Mutations in a minibinder against a PemK/MazF family toxin

The target was a type II toxin-antitoxin system PemK/MazF family toxin from Xanthomonadales.

Target sequence: MGIDYHPELGEALWCDYSGIEPEMIKRRLAVVVVPKACQRYRLTTVIPLSTTAPEVLKPWHVKLERDPYPLGDAGEVWAKCDMLNVVSFDRLSGYHRRWNGKRKYEKMKVQPHELQQIRACILHGIGLHDMDRLTALVKGG

Starting binder, the first reference: GEEEQRELLERIVAALRRERRELEEAYREALPKLDPESPEVLRKAKRLAVVEIALDIAKEDPELFLEVARALAERRRRS

In silico complex, binder last:
């Protein structure tokens, strides 16, 4: 169950969010936001995608230009960069479809500039408790 | 000025690198003692991921990094 490889930075995978706070989202597409070197012990770091626009736009919301899910038809896809989680590879699964009677696996990825926006917005969304110390260095000299 | 911004970036990066070393050590020490999915391990892994993301951005796009850092400092003052 789950994946048996280290996903690429910017790869999107189906993630089973069962039991993960703040809520009972069972399955959502999620974007890997760390490089393979940061994925130790079958753990990676993801943020979820939503087909529902946020009611209140925050600095950590990123609207994707393109749905990375090939069968997606929601019109809008948003990355919620404040919902960062470390998850087991066992929660993750890839996408495939049938073509000429064979399975064809297709990697889902966000675009490079979208990934850059997502990662910057993660810093905004987390509040960066230790960045407060760095900010104090800026002010204090 | 550009020299002031470069100095600030270097200080922030140095602080983040020190934090990464400390978190890596704490994570390595905790891991053999605890379940990999325990709240303590996951908390350390999450903090390490945030620090690594910050360092990646500082390396790949230092202007964007400084923009975010300034915005966070400004948001902190208003709270």
């Amino acid at each position: 169950m789950g994946i048996d490889y280290h996903p690429e930075l910017g790869e999107a995978l189906w993630c089973d969010y069962s039991g993960i706070e703040p809520e009972m989202i069972k399955r959502r597409l999620a974007v890997v936001v760390v490089p393979k070197a940061c994925q130790r012990y079958r753990l990676t770091t993801v943020i979820p995608l939503s087909t529902t626009a946020p009611e209140v736009l925050k600095p950590w919301h990123v609207k994707l230009e393109r749905d990375p899910y090939p069968l997606g038809d929601a019109g809008e896809v948003w990355a919620k960069c404040d919902m960062l989680n470390v998850v087991s590879f066992d929660r993750l699964s890839g996408y495939h479809r049938r073509w000429n009677g064979k399975r064809k696996y297709e990697k889902m990825k966000v675009q490079p500039h979208e990934l850059q926006q997502i990662r910057a917005c993660i810093l905004h969304g987390i509040g960066l408790h230790d960045m407060d110390r760095l900010t104090a260095l800026v002010k204090g000299g | 000025g550009e020299e002031e911004q470069r100095e600030l970036l270097e200080r922030i990066v140095a602080a983040l690198r020190r934090e990464r070393r400390e978190l890596e050590e704490a994570y390595r020490e905790a891991l053999p003692k605890l379940d990999p999915e325990s709240p303590e391990v996951l908390r350390k892994a999450k903090r390490l991921a945030v620090v690594e993301i910050a360092l990646d951005i500082a390396k790949e796009d230092p202007e964007l990094f400084l923009e975010v850092a300034r915005a966070l400092a400004e948001r902190r003052r208003r709270s």

All structures and effects were computed rather than measured, by comparing predicted interfaces.

Mutant 1. The binder received p.Glu37Met and p.Phe65Glu. Loop residue Glu37 had rested against target Ser88, and Phe65, in helix 3, against target Leu123. The pair was predicted to be severely damaging and was discarded. No reliable bound arrangement emerged. Placing a charge beside a hydrophobic leucine was a plausible cause, although the mutations were not separated.

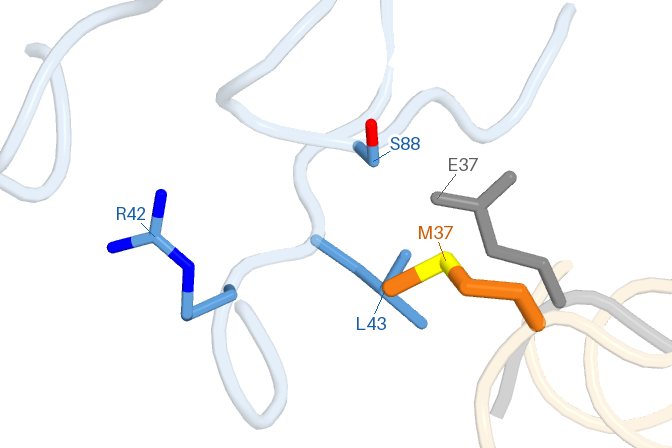
The p.Glu37Met site with target Arg42, Leu43 and Ser88, showing the old side chain in gray, the new one in orange and target residues in blue. Here and below, any dashes link polar atoms that lie close in one sampled model; only those that persist from model to model count as bonds in the text.

Mutant 2. Both p.Glu19Met in helix 1 and p.Ala69Val in helix 3 replaced residues with no consistent target contact. Predicted affinity rose, and this mutant became the reference. Met19 lay against target Asp130, Val69 grazed target Val138, and binder Leu8 reached target Leu137. Removing a negative charge near Asp130 and adding nonpolar surface could each have helped.

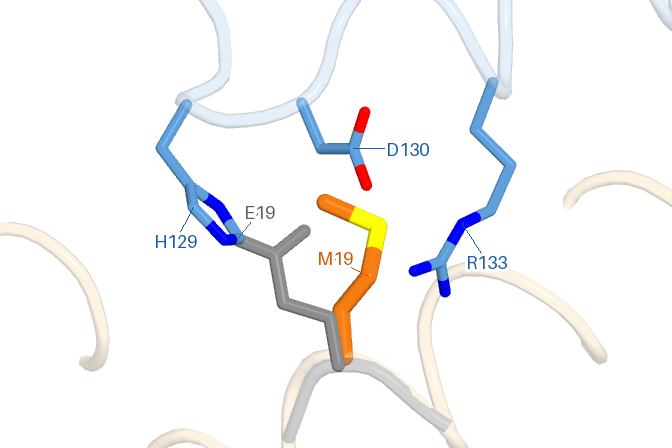
The p.Glu19Met site with target His129, Asp130 and Arg133.

Mutant 3. The mutation p.Ile53Trp enlarged a helix 2 residue that had nestled among target Val33, Val34, Arg119 and Ile122. It was predicted to destabilize the complex drastically and was rejected. The binder could no longer be placed with confidence, suggesting that a pocket suited to isoleucine had no room for an indole ring.

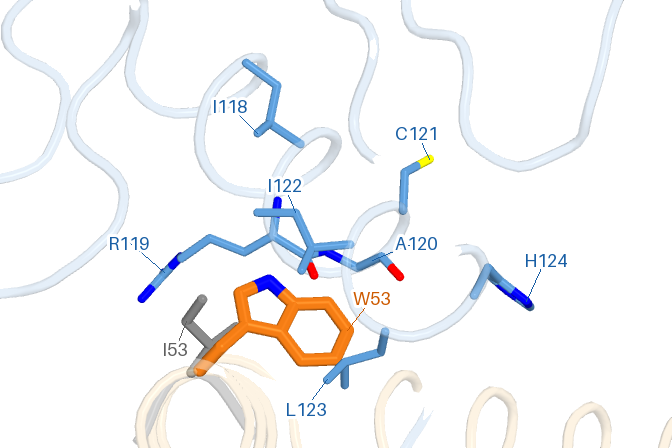
The p.Ile53Trp variant overlaid on the reference pose, with target residues Ile118 through His124.

Mutant 4. This mutant combined p.Ile12Val and p.Leu64Phe. Ile12, in helix 1, had touched target Leu134 and Leu137, while Leu64, in helix 3, had touched target Gln116 and Ala120. The combination was predicted to weaken binding, so the reference stood. Val12 kept Leu137 but lost Leu134, Phe64 had the same partners as before, and binder Leu8 picked up target Val138. Reduced hydrophobic reach at position 12 or an awkward ring at 64 might have been responsible.

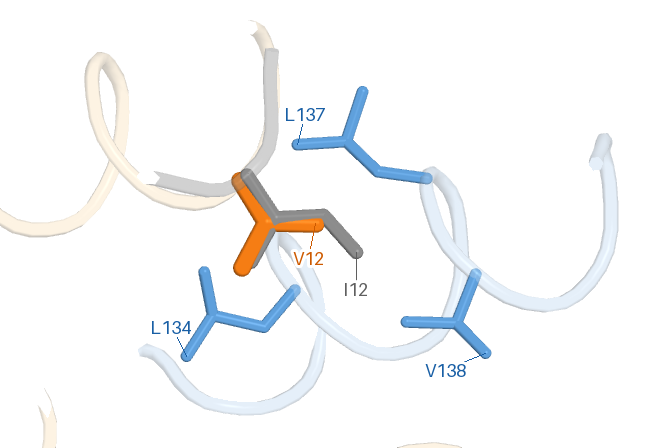
The p.Ile12Val site with target Leu134, Leu137 and Val138.

Mutant 5. In p.Leu42Tyr, a helix 2 residue lying on target Val86 became aromatic, and p.Asp61Asn neutralized a loop residue hydrogen-bonded to target Gln116. Predicted affinity was essentially unchanged, and neither mutation was kept. Tyr42 touched target Leu43 as well as Val86, whereas Asn61 only brushed Gln116. Extra packing may have offset the lost hydrogen bond, or both may have mattered little.

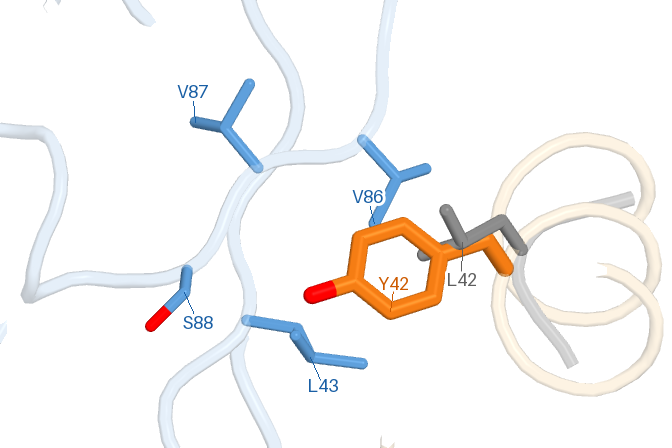
The p.Leu42Tyr site with target Leu43, Val86, Val87 and Ser88.

Mutant 6. The single mutation p.Glu24Gln removed a charge from helix 1, where Glu24 had made only marginal contact with target Arg40. It was predicted to be advantageous and was carried forward. Gln24 had no lasting target contact. Elsewhere, binder Leu72 met target His124, and binder Arg77 packed against target Thr135 and hydrogen-bonded to its backbone, while binder Ile53 and Ile57 lost target Val34 and Arg119, respectively. Local contacts did not explain the gain, which may have reflected a small shift of the whole binder.

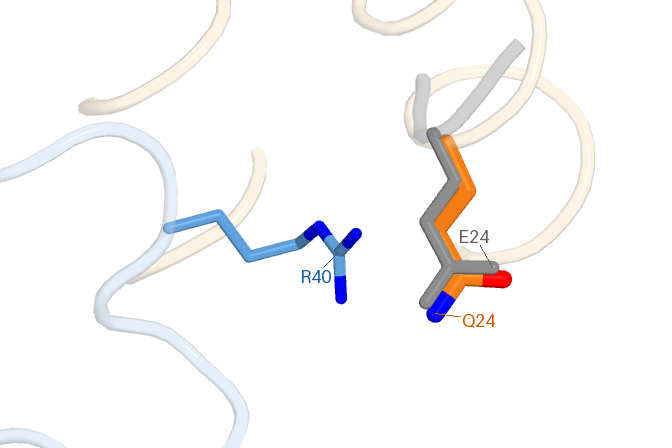
The p.Glu24Gln site with target Arg40.

Mutant 7. Next came p.Ile57Leu in helix 2 and p.Ala73Leu in helix 3. Ile57 had contacted target Ala120 and Leu123, and Ala73 had contacted target Thr135 and Val138. Together they were predicted to strengthen binding, giving a new reference. Leu57 lay along target Gln116, Arg119 and Ala120, and Leu73 added target Met131. Binder Glu60 gained a hydrogen bond to Gln116 and a salt bridge to Arg119, and binder Ile53 recovered target Val34, although the Arg77 contacts disappeared. A closer fit of helix 2 was a possible explanation, but neither mutation could be credited alone.

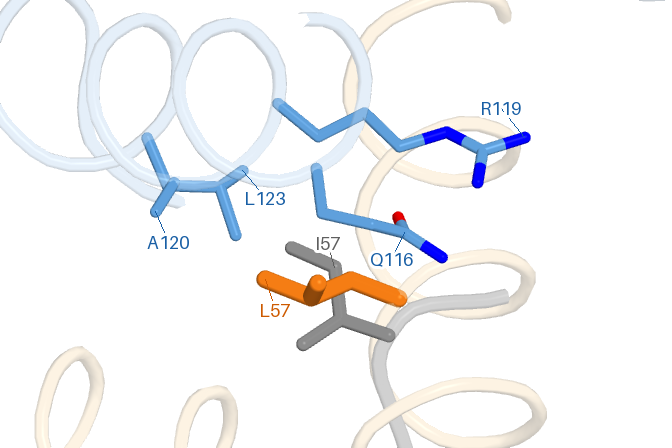
The p.Ile57Leu site with target Gln116, Arg119, Ala120 and Leu123.

Mutant 8. With p.Val68Ile, a methylene group was added to a helix 3 residue seated against target Ala120, Leu123 and His124. Predicted affinity fell, and valine was retained. Ile68 kept the same partners, but binder Asp56 and Leu57 lost their packing against target Arg119, and binder Glu60 lost its hydrogen bond to target Gln116. The extra bulk probably nudged the neighboring helix 2 away from the target.

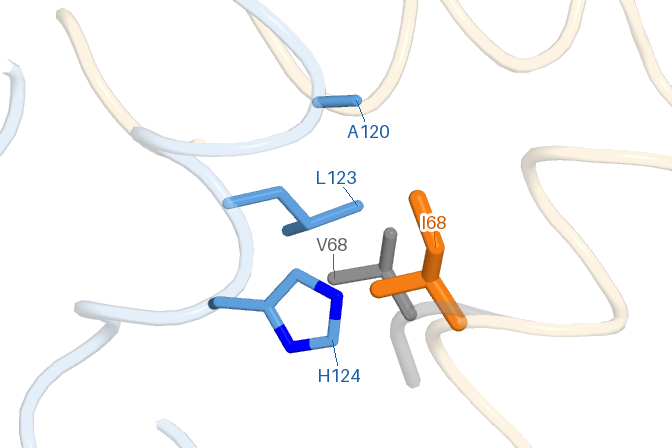
The p.Val68Ile site with target Ala120, Leu123 and His124.

Mutant 9. Here p.Arg47Ala accompanied p.Val68Glu. Arg47, in helix 2, had skimmed target His129, and Val68 had occupied the patch formed by target Ala120, Leu123 and His124. The mutant was predicted to weaken binding sharply and was dropped. Ala47 made no consistent contact. Glu68 hydrogen-bonded to His124 but lost Leu123, while binder Leu23 left His129 and binder Leu73 and Arg76 left target Met131. A larger, charged residue in this snug site was the likelier culprit, though p.Arg47Ala may have contributed.

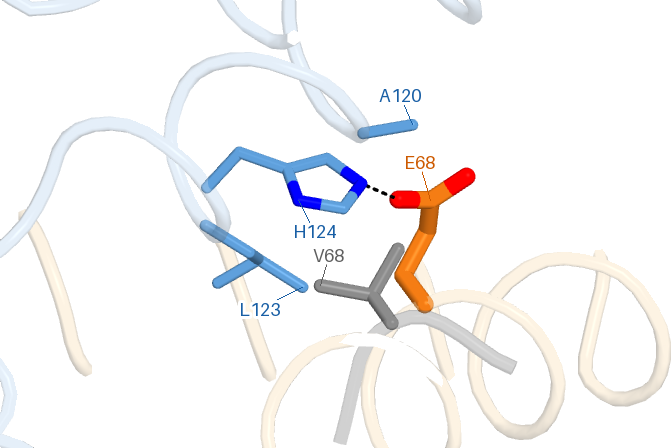
The p.Val68Glu site with target Ala120, Leu123 and His124.

Mutant 10. The charge reversal p.Glu52Arg was paired with p.Arg75Lys. Glu52, in helix 2, had leaned on target Cys38, and Arg75, in helix 3, had hydrogen-bonded to the backbone of target His124. The pair was predicted to be tolerated, without benefit, and the reference stayed. Arg52 touched target Pro35 as well as Cys38, while Lys75 made no steady contact. Position 52 seemed to depend more on side-chain packing than on charge, though opposing effects could have cancelled.

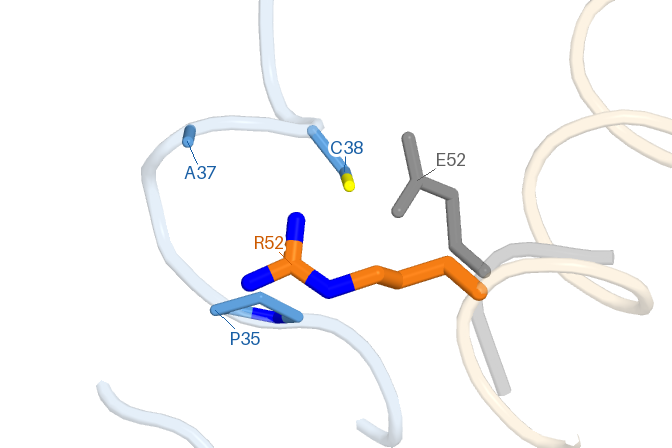
The p.Glu52Arg site with target Pro35, Ala37 and Cys38.

Mutant 11. The mutation p.Val69Gly removed a helix 3 side chain that had only lightly touched target Leu128. This was predicted to destabilize the complex, and Val69 remained. Gly69 had no stable contact, and helix 1 rearranged: binder Ile12, Leu16 and Tyr27 gained contacts, while binder Met19 and Leu23 lost target Arg133 and His129, respectively. Glycine favors helices poorly and leaves a gap, so valine may have served mainly to support the binder's own fold.

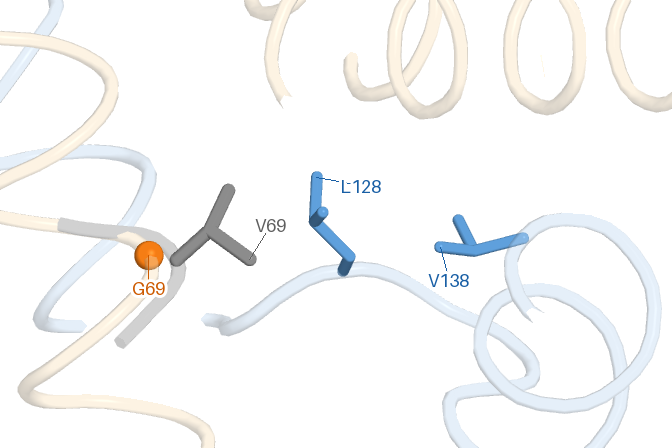
The p.Val69Gly site with target Leu128 and Val138.

Mutant 12. In helix 1, p.Ile12Tyr replaced a residue that now sat loosely against target Leu134, Leu137 and Val138. Predicted affinity held about level, and the mutation was not adopted. Tyr12 packed against Leu134 and Val138, and binder Leu16, Arg18 and Met19 gained contacts on the same target helix, but binder Phe65 lost target Leu123. This site apparently had room for a ring, with gains here perhaps balanced by the loss elsewhere.

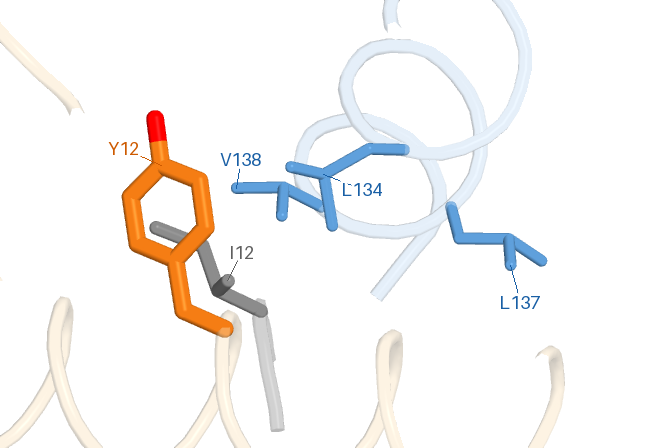
The p.Ile12Tyr site with target Leu134, Leu137 and Val138.

Mutant 13. This mutant carried p.Glu22Leu and the reversion p.Leu73Ala. Glu22, in helix 1, had formed a salt bridge with target Arg133, and Leu73 had covered target Met131, Thr135 and Val138. The predicted effect on binding was neutral, so the reference was kept. Leu22 had no persistent contact, Ala73 retained only Thr135, and binder Met19 and Leu23 also lost contacts, while binder Ile12 gained target Leu134. Neither the salt bridge nor a large residue at 73 appeared essential.

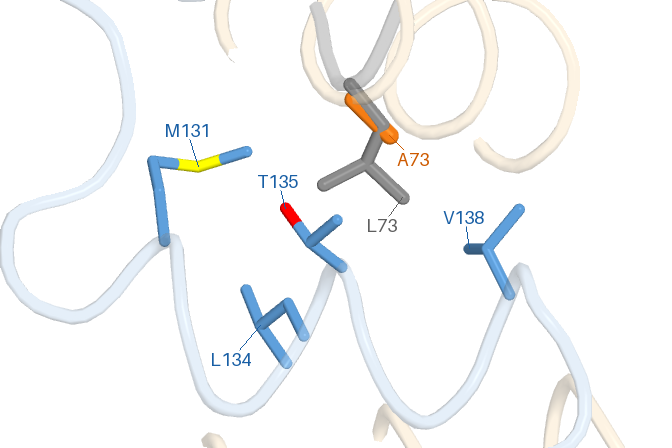
The p.Leu73Ala site with target Met131, Leu134, Thr135 and Val138.

Mutant 14. The mutation p.Ala54Phe put a ring into helix 2 where a methyl group had met target Leu123. Predicted affinity fell steeply, and the mutant was set aside. No dependable binding pose was found. Alanine probably allowed a close approach to Leu123 that phenylalanine obstructed.

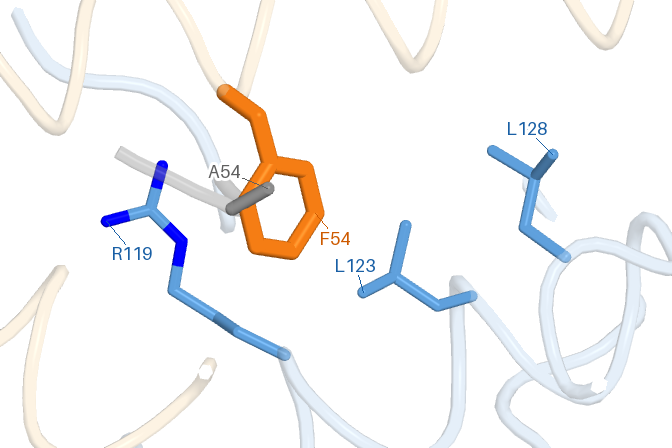
The p.Ala54Phe site with target Arg119, Leu123 and Leu128.

Mutant 15. Aromatic residues were introduced by p.Leu31Trp and p.Leu73Tyr. Leu31, in helix 1, had rested on target Tyr41, and Leu73 on target Met131, Thr135 and Val138. The mutations were predicted to be tolerated but brought no gain and were not retained. Trp31 added target Leu43 and binder Tyr27 reached Tyr41, whereas Tyr73 gave up Met131 and binder Leu23 lost target His129. Both positions seemed open enough to accept bulk.

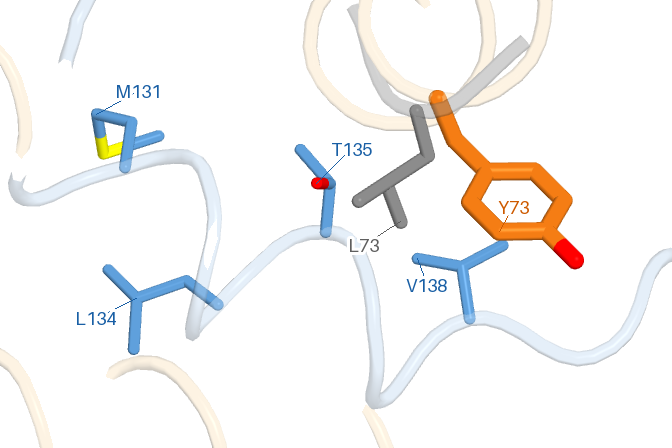
The p.Leu73Tyr site with target Met131, Leu134, Thr135 and Val138.

Mutant 16. In helix 2, p.Asp56Gln neutralized a residue that had both packed against target Arg119 and formed a salt bridge with it. The change was predicted to stabilize the complex and entered the reference. Gln56 kept the packing without the salt bridge, binder Glu52 gained target Pro35, and binder Met19 lost target Leu134. Binder Glu60 still paired with Arg119, so the charge at 56 may have been redundant. Glutamine also suits helices better than aspartate and could have eased repulsion among the binder's nearby acidic residues.

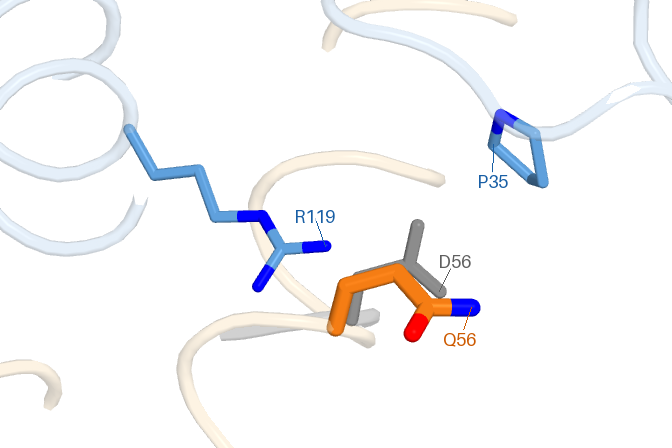
The p.Asp56Gln site with target Pro35 and Arg119.

Mutant 16 was the best design overall, carrying p.Glu19Met, p.Glu24Gln, p.Asp56Gln, p.Ile57Leu, p.Ala69Val and p.Ala73Leu. Its interface was modelled with confidence, and it was predicted to bind far more strongly than the starting binder.

Final binder: GEEEQRELLERIVAALRRMRRELQEAYREALPKLDPESPEVLRKAKRLAVVEIALQLAKEDPELFLEVVRALLERRRRS

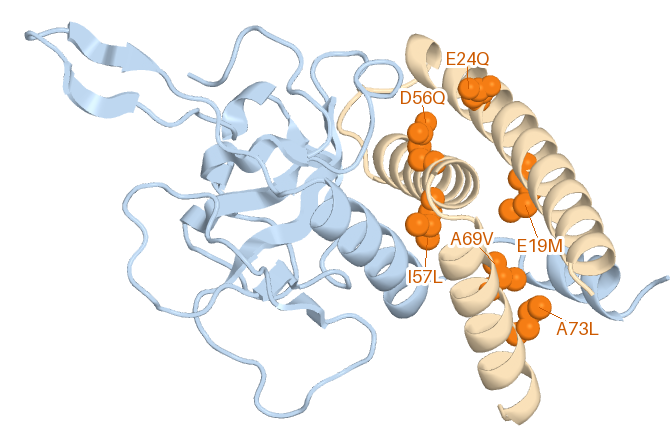
The final complex, with the target in pale blue, the binder in pale orange and side chains that differ from the start as orange spheres.

Overall, the predictions favored closely fitted nonpolar side chains against the target helix running from Gln116 to His124. Binder Ile53 filled the pocket beside target Val33, Val34, Arg119 and Ile122, Ala54 stayed small against target Leu123, and Val68 fitted target Ala120, Leu123 and His124. Binder Leu57, Leu64 and Phe65 completed this patch. At its edge, the favored design had neutral glutamine at binder position 56 and glutamate at 60 facing target Arg119, with neutral residues at 19 and 24 as well. Binder positions 12, 31, 42, 52 and 73 appeared more permissive, although most were changed only in pairs, and extra contacts there did not reliably raise predicted affinity. The predictions argued against aromatic bulk at 53 or 54, even modest enlargement at 68 and glycine at 69, and, less directly, against acidic residues at 65 or 68.